User: The target is hemerythrin from Terasakiella: MIKIEWDDYLATGIDVIDMDHKILLGLINQVFDVGVEKDDAKLTLILESLADYVDEHFKREEILMQICGYKNLEEHKEKHRKITETVQGLFKIYQTNPALVNIDGFQTFLADWLPTHILNEDHGYKDTLLANRDLIEMVKDRI

The starting minibinder, 69 residues long, is: QKKKKKKQKEAADEFRSYIKKFFKSGGGDEDDVSDDEIEYWAELLNLSPEDVRELIKAMLFILAYYKNQ

The two are predicted to dock like this:
């Protein structure tokens, strides 16, 4: 397991999205902290929060990409779908049979995956979304 | 209780070994696993067949991610 720190190079420049990314990094780090403690009850709560927040974050991101007319929306949504299925599926399995889920490997995967996805995929929408900040401001309280 | 925990751990270890072998043999899609094999693992792991498919899908996705790094 590895801890990750927010760094400004991750910023998309879209405040609601950058806040979501900081929260997700924090949740991934909490899996590290609680996994070291071997507190199963705390781990279940953090994994549940992570599974829920990943879904909520991707929905917000996809709405913003859609209203701003991002040309690669469908490809980006497919990447979100795959990771969401993985996170939610593993959490469901963890609740039924925790021995089947390698928490160390899962946390390490997310700690590597999230910054990579931000830089390789989310930064692709920066110009489109930044050009449409007025639209984003209009909907920010509804997403 | 102790025998049940040991049996569950052994089944989990066997499943992980199976998935690693499946992936190394070129298996990248849970749909390539036969329905009979899914039912076998569902019974052994005490999961629904649907949950076994989801678990295989998740494990293959993570393995593929690291292979393509």
């Amino acid at each position: 397991m590895i801890k990750i720190e927010w760094d400004d190079y991750l910023a998309t420049g879209i405040d609601v999205i950058d806040m979501d990314h900081k929260i997700l990094l924090g949740l991934i780090n909490q899996v590290f902290d609680v996994g070291v403690e071997k507190d199963d009850a705390k781990l279940t709560l953090i994994l549940e929060s992570l599974a829920d927040y990943v879904d909520e974050h991707f929905k917000r991101e996809e709405i913003l990409m859609q209203i701003c007319g991002y040309k690669n929306l469908e490809e980006h949504k497919e990447k979100h779908r795959k990771i969401t299925e993985t996170v939610q599926g593993l959490f469901k399995i963890y609740q039924t049979n925790p021995a089947l889920v390698n928490i160390d490997g899962f946390q390490t995967f997310l700690a590597d995956w999230l910054p990579t996805h931000i830089l390789n995929e989310d930064h692709g929408y920066k110009d489109t979304l930044l050009a449409n900040r007025d639209l984003i401001e209009m909907v920010k309280d509804r997403i | 209780q102790k025998k049940k925990k040991k049996k569950q751990k052994e089944a989990a270890d066997e499943f992980r070994s199976y998935i690693k072998k499946f992936f190394k043999s070129g298996g990248g899609d849970e749909d390539d696993v036969s329905d009979d094999e899914i039912e076998y693992w569902a019974e052994l792991l005490n999961l629904s067949p649907e949950d076994v498919r989801e678990l295989i899908k998740a494990m293959l996705f993570i393995l593929a991610y690291y292979k393509n790094q």

Where do they meet?

Reply: The binder's third helix lies along two target helices, spanning Lys82 to Thr96 and Thr108 to Thr116. Other binder residues reach the stretch between them, around the target's Leu100. All structures and binding changes here are computed predictions, not experimental observations. Each trial is compared with the parent sequence, the best design up to that point.

User: The binder's Ala58, in helix 3, rests against the target's Thr86 and Leu90. How does Ala58Thr change binding?

Reply: It sharply erodes predicted binding, so Ala58 stays. No reliable bound arrangement emerges, which leaves no new contacts to explain the loss.

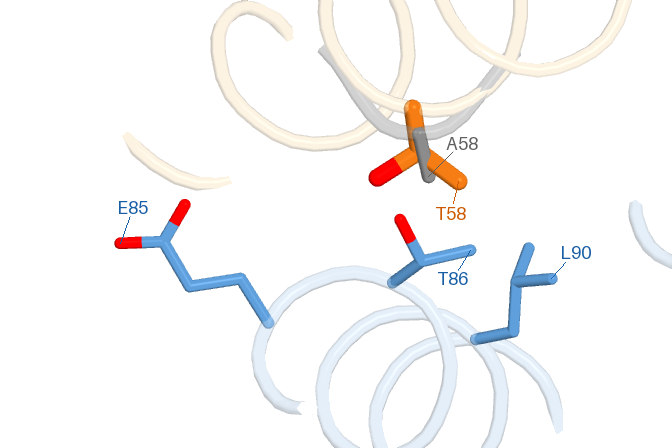
Ala58Thr near the target's Glu85, Thr86 and Leu90, with the old side chain gray, the new one orange and target residues blue. Each close-up shows one of several predicted models, with close polar atoms joined by dashes; some don't hold up in repeat predictions, and the text doesn't count them.

User: Arg16, in the binder's helix 1, hydrogen-bonds to the backbone of the target's Ala99. Good or bad for binding: Arg16Lys?

Reply: Neither, as predicted, and the parent sequence is unchanged. Lysine gives up the hydrogen bond and only grazes the target's Ala99, Leu100 and Asn102, suggesting that the bond contributes little.

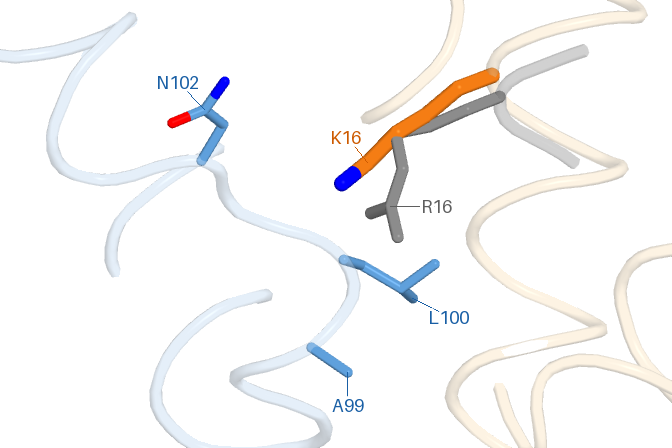
Arg16Lys beside the target's Ala99, Leu100 and Asn102.

User: Tyr65, in binder helix 3, lies against the target's Phe109, Asp112 and Trp113 and hydrogen-bonds to Asp112. With Tyr65Phe, is binding predicted to drop?

Reply: No, it's predicted to rise, and Phe65 enters the parent sequence. The ring keeps all three neighbors and adds the target's Thr116. Its hydrogen bond is gone, but the binder's Tyr66 now touches Asp112 and forms one. A ring without a hydroxyl probably settles better into this largely nonpolar patch.

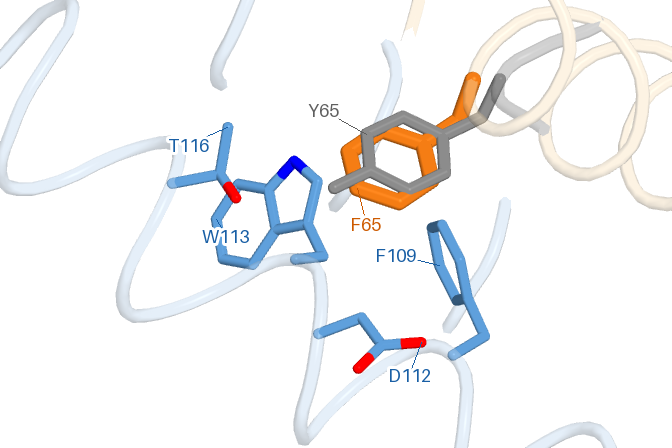
Tyr65Phe with the target's Phe109, Asp112, Trp113 and Thr116.

User: One turn earlier, the binder's Phe61 contacts the target's Lys82, Ile83, Thr86 and Phe109. Evaluate the effect of Phe61Leu on affinity.

Reply: Predicted affinity decreases, so Phe61 remains. Leucine misses Phe109, while the binder's Asp51 and Ile62 lose the target's Ile93 and Thr86, respectively. The ring's reach seems necessary to bridge both target helices.

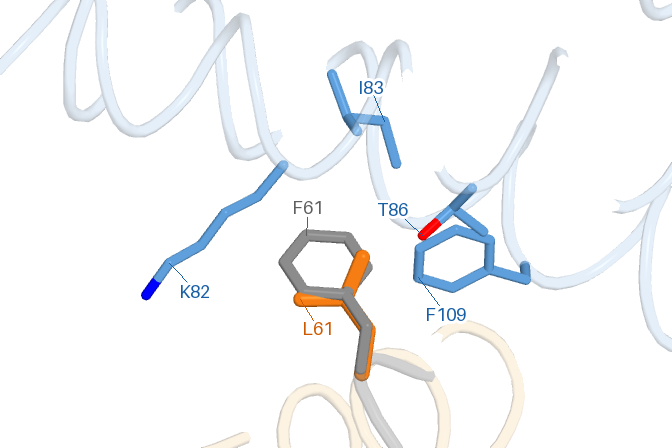
Phe61Leu among the target's Lys82, Ile83, Thr86 and Phe109.

User: Does Ala58Leu, at the binder site facing the target's Thr86 and Leu90, tend to improve or spoil binding?

Reply: It's predicted to spoil it badly and is set aside. Leucine adds a contact with the target's Gly89, but the binder's Leu47 loses the target's Thr96, and Asp51 loses both Ile93 and its salt bridge to Lys92. Leucine's shape may shift the helix in its seat.

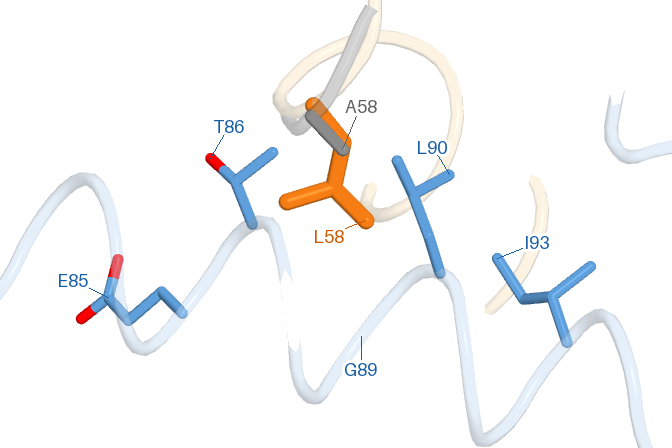
Ala58Leu with the target's Glu85, Thr86, Gly89, Leu90 and Ile93.

User: The binder's Phe65 sits against the target's Phe109, Asp112, Trp113 and Thr116. How would you describe the impact of Phe65Gln?

Reply: Strongly negative, by prediction, so Phe65 stays. The complex has no dependable pose. A flexible, polar amide is presumably a poor replacement for a flat ring beside two aromatic target residues.

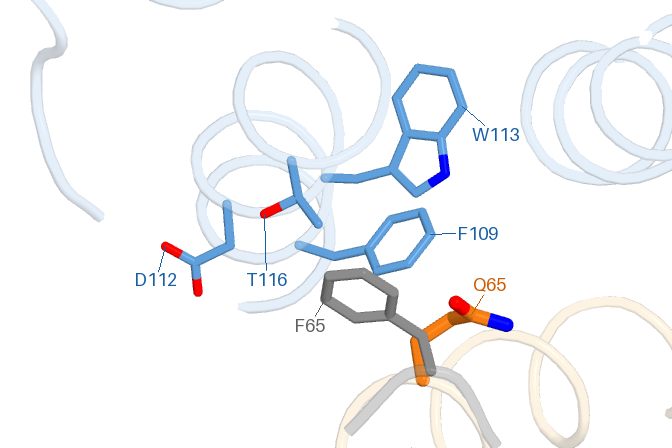
Phe65Gln near the target's Phe109, Asp112, Trp113 and Thr116.

User: Asp51, in binder helix 3, forms a salt bridge with the target's Lys92 and touches Ile93. Briefly, what does Asp51Lys do to binding?

Reply: It erodes predicted binding, and Asp51 is retained. Lysine merely brushes the target's Lys92, Ile93 and Thr96. The likely cost is swapping an attractive charge pair for two positive charges.

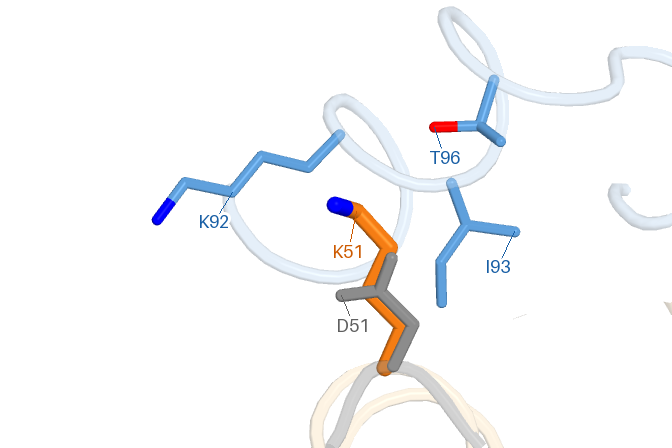
Asp51Lys beside the target's Lys92, Ile93 and Thr96.

User: The binder's Phe61 spans the target's Lys82, Ile83, Thr86 and Phe109. Is Phe61Ile good or bad?

Reply: Bad for modelled binding, so it isn't kept. Isoleucine reaches only Lys82. As with leucine, being hydrophobic apparently cannot make up for lacking the ring's size and shape.

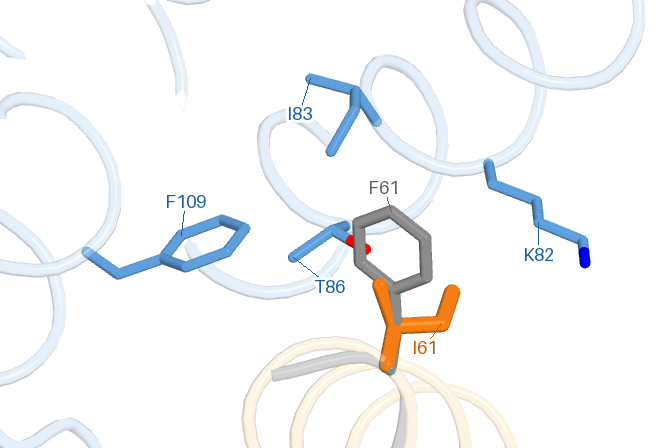
Phe61Ile among the target's Lys82, Ile83, Thr86 and Phe109.

User: Leu45, in binder helix 2, touches the target's Leu100 and makes a backbone hydrogen bond to Asn97. Assume Leu45Gln is introduced. Is binding predicted to drop?

Reply: No, it's predicted to stay level, and the parent sequence keeps Leu45. Glutamine preserves both interactions, while the binder's Ala12 and Phe15 pick up the target's Ala99 and Leu100, respectively. Leucine itself seems not to be essential.

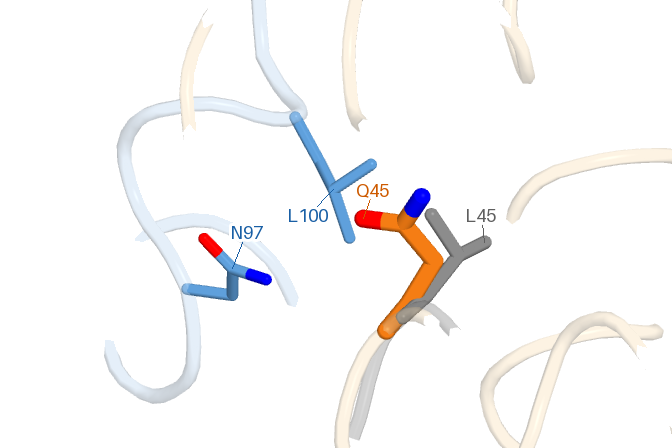
Leu45Gln next to the target's Asn97 and Leu100.

User: And how does Leu45Lys, with the same target neighbors, Asn97 and Leu100, affect affinity?

Reply: Computed affinity decreases steeply, so Leu45 stays. Both interactions survive, so the contacts don't explain it. Since neutral glutamine is tolerated, a positive charge may be unwelcome here, but that is a guess.

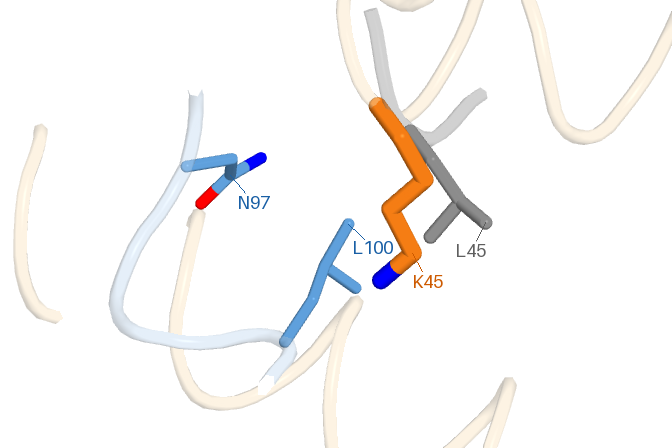
Leu45Lys next to the target's Asn97 and Leu100.

User: Leu55, in binder helix 3, nestles against the target's Ile93 and Leu100. Does Leu55Lys improve or spoil binding?

Reply: It's expected to spoil it severely, and Leu55 remains. No trustworthy bound pose is found. Placing a charge between two greasy side chains probably costs water contacts that nothing there can replace.

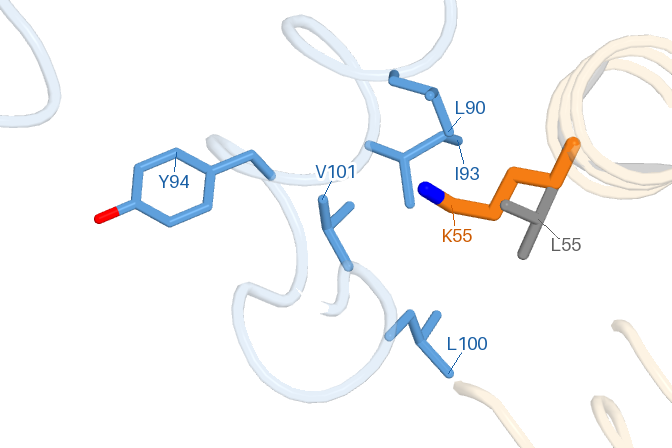
Leu55Lys laid onto the parent sequence's pose, with the target's Leu90, Ile93, Tyr94, Leu100 and Val101.

User: What is the impact of Phe65His, where the binder's ring meets the target's Phe109, Asp112, Trp113 and Thr116?

Reply: Very negative in the prediction, so it isn't adopted. Histidine keeps Phe109 and Trp113 and hydrogen-bonds to Asp112, but loses Thr116. The binder's Tyr66 also lets go of Asp112, and Asp51 of the target's Ile93. A smaller, more polar ring seems to fill the patch poorly despite its hydrogen bond.

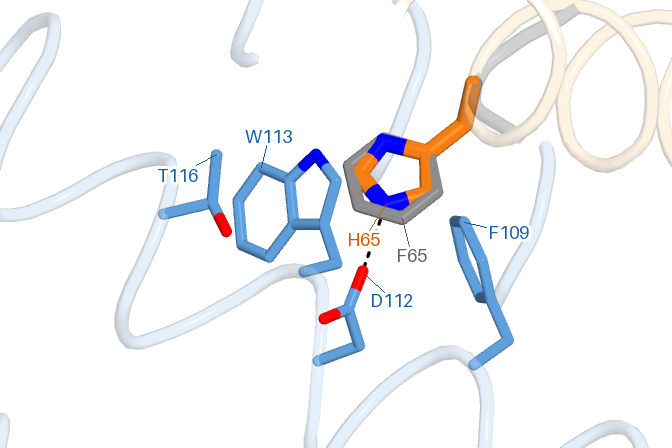
Phe65His with the target's Phe109, Asp112, Trp113 and Thr116.

User: Glu54, in binder helix 3, has no lasting contact with the target. Explain how Glu54Leu changes binding.

Reply: It boosts predicted binding, and Leu54 joins the parent sequence. Leucine only skims the target's Glu85, Gly89 and Lys92, while the binder's Asp51 now also packs against Lys92. These small changes hardly explain the gain. Removing a negative charge near Glu85 may help, as may leucine's preference for helices.

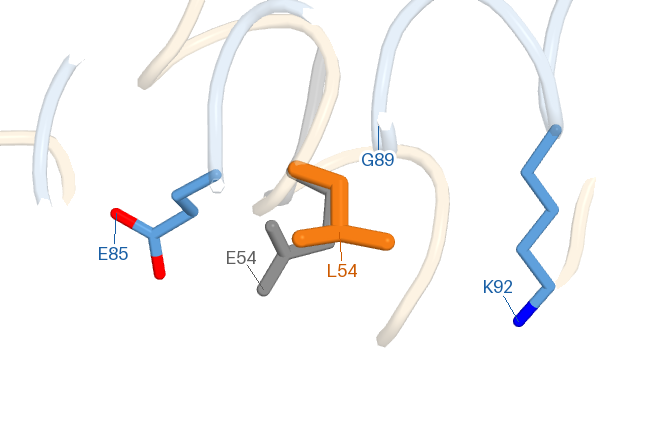
Glu54Leu near the target's Glu85, Gly89 and Lys92.

User: Gln8, in binder helix 1, also makes no consistent target contact. Good or bad: Gln8Leu?

Reply: Neither, going by the prediction, so Gln8 stays. Leucine reaches the target's Leu100, but the binder's Leu55 loses that same residue. One hydrophobic contact appears simply to replace another.

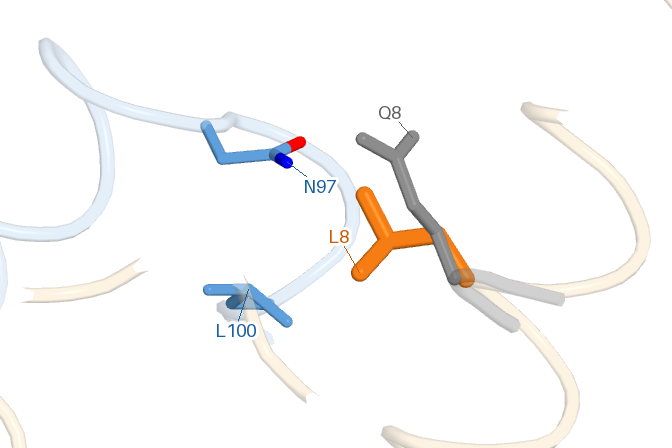
Gln8Leu near the target's Asn97 and Leu100.

User: Suppose Phe65Leu replaces the binder's ring against the target's Phe109, Asp112, Trp113 and Thr116. Is binding predicted to drop?

Reply: Yes, it's predicted to drop a long way, and Phe65 is kept. The binder has no convincing placement on the target. Taken with glutamine and histidine, this suggests the site needs a broad, flat ring as well as nonpolar character.

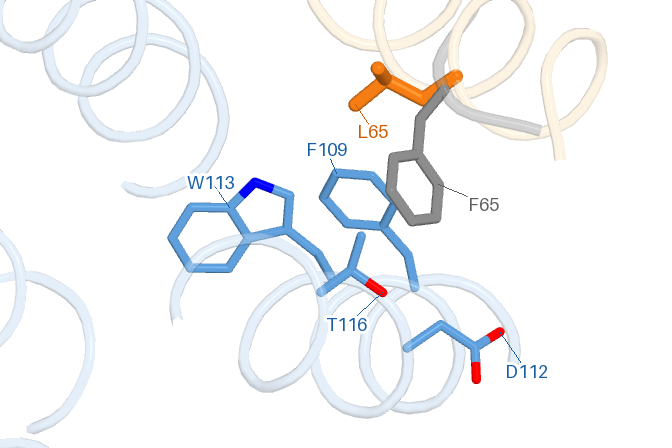
Phe65Leu near the target's Phe109, Asp112, Trp113 and Thr116.

User: Gly28 lies in a binder loop, without steady target contact. Evaluate the effect of Gly28Ser on affinity.

Reply: There is no discernible effect on predicted affinity, so Gly28 remains. Serine doesn't engage the target either, and the loop apparently accommodates a small side chain.

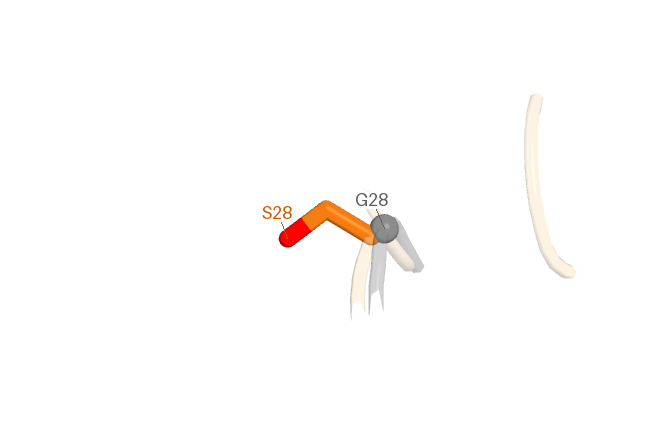
Gly28Ser, with no target residue close enough to be drawn.

User: The binder's Arg16 hydrogen-bonds to the backbone of the target's Ala99. Does Arg16Glu help or harm binding?

Reply: It's predicted to do neither, leaving the parent sequence as it is. Glutamate makes no stable target contact. With both lysine and a reversed charge tolerated, this position looks peripheral.

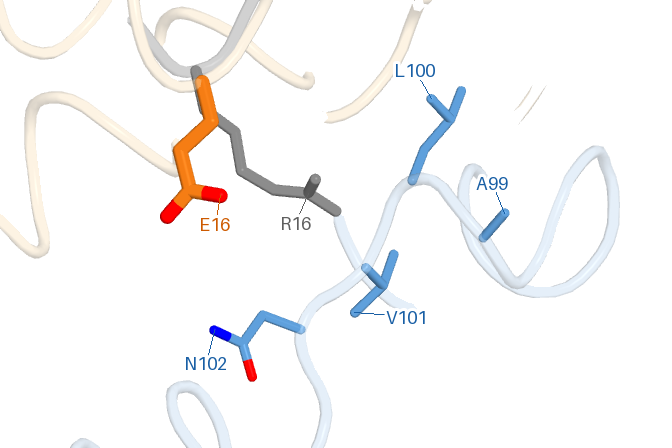
Arg16Glu near the target's Ala99, Leu100, Val101 and Asn102.

User: How would you describe the impact of Ala58Ile, where the binder's methyl group meets the target's Thr86 and Leu90?

Reply: Most likely negligible for predicted binding, so Ala58 stays. Isoleucine keeps both contacts and adds the target's Gly89. The binder's Asp51 stops packing against the target's Lys92 but retains the salt bridge. Size alone therefore can't explain the threonine and leucine results. Exact shape may matter, though the parent sequence also differs between these trials.

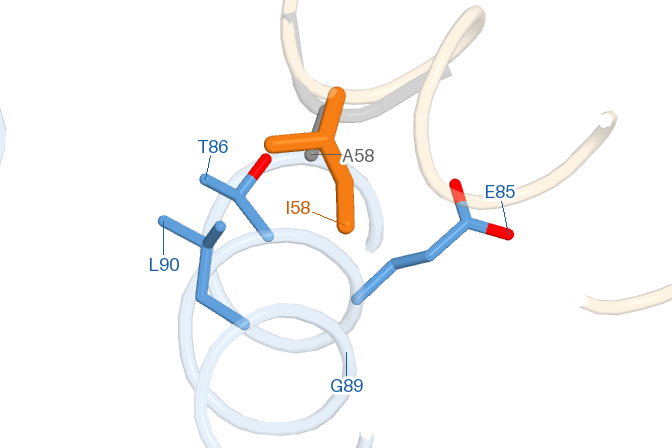
Ala58Ile with the target's Glu85, Thr86, Gly89 and Leu90.

User: How does Ala58Arg change binding at that same spot against the target's Thr86 and Leu90?

Reply: It greatly erodes predicted binding and isn't carried forward. Arginine keeps both contacts and engages the target's Glu85 through packing, a salt bridge and a hydrogen bond to its backbone. The binder's Ala12 also gains the target's Ala99. However, the binder's Leu47, Asp51 and Lys57 lose packing against the target's Thr96, Lys92 and Glu85, respectively. Fitting a long, charged side chain here probably disturbs more than the new bonds repay.

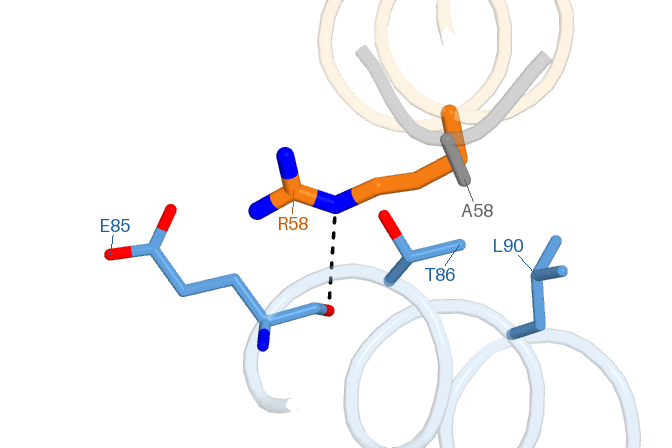
Ala58Arg with the target's Glu85, Thr86 and Leu90.

User: Which design comes out best overall?

Reply: The one carrying Tyr65Phe + Glu54Leu. It's predicted to bind far better than the starting design, with a confidently modelled interface.

Its sequence is: QKKKKKKQKEAADEFRSYIKKFFKSGGGDEDDVSDDEIEYWAELLNLSPEDVRLLIKAMLFILAFYKNQ

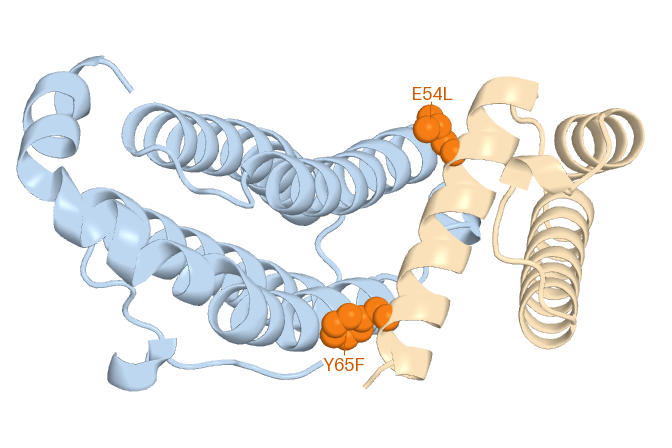
The whole final complex, with the target pale blue, the binder pale orange and the side chains that differ from the start as orange spheres.

User: What does this target want from a binder?

Reply: The predictions favor an interface carried by helix 3, with phenylalanine at two binder positions. Phe61 bridges the target's Ile83, Thr86 and Phe109, while Phe65 covers Phe109 and Trp113. They also favor nonpolar Leu55 against the target's Ile93 and Leu100, acidic Asp51 opposite Lys92, and leucine over glutamate at binder position 54. Alanine suits position 58, where isoleucine is the only tolerated replacement among those tried.

The binder's Leu47, Lys57, Ile62 and Tyr66 also contact the target, but their importance is untested. Positions 8, 16 and 28 are indifferent to the edits tried, and 45 accepts glutamine.

The predictions argue against aliphatic replacements for either phenylalanine, polar groups at 65, threonine or leucine at 58, and positive charge at 45, 51, 55 or 58. They give little reward for a new contact that comes at the expense of existing packing.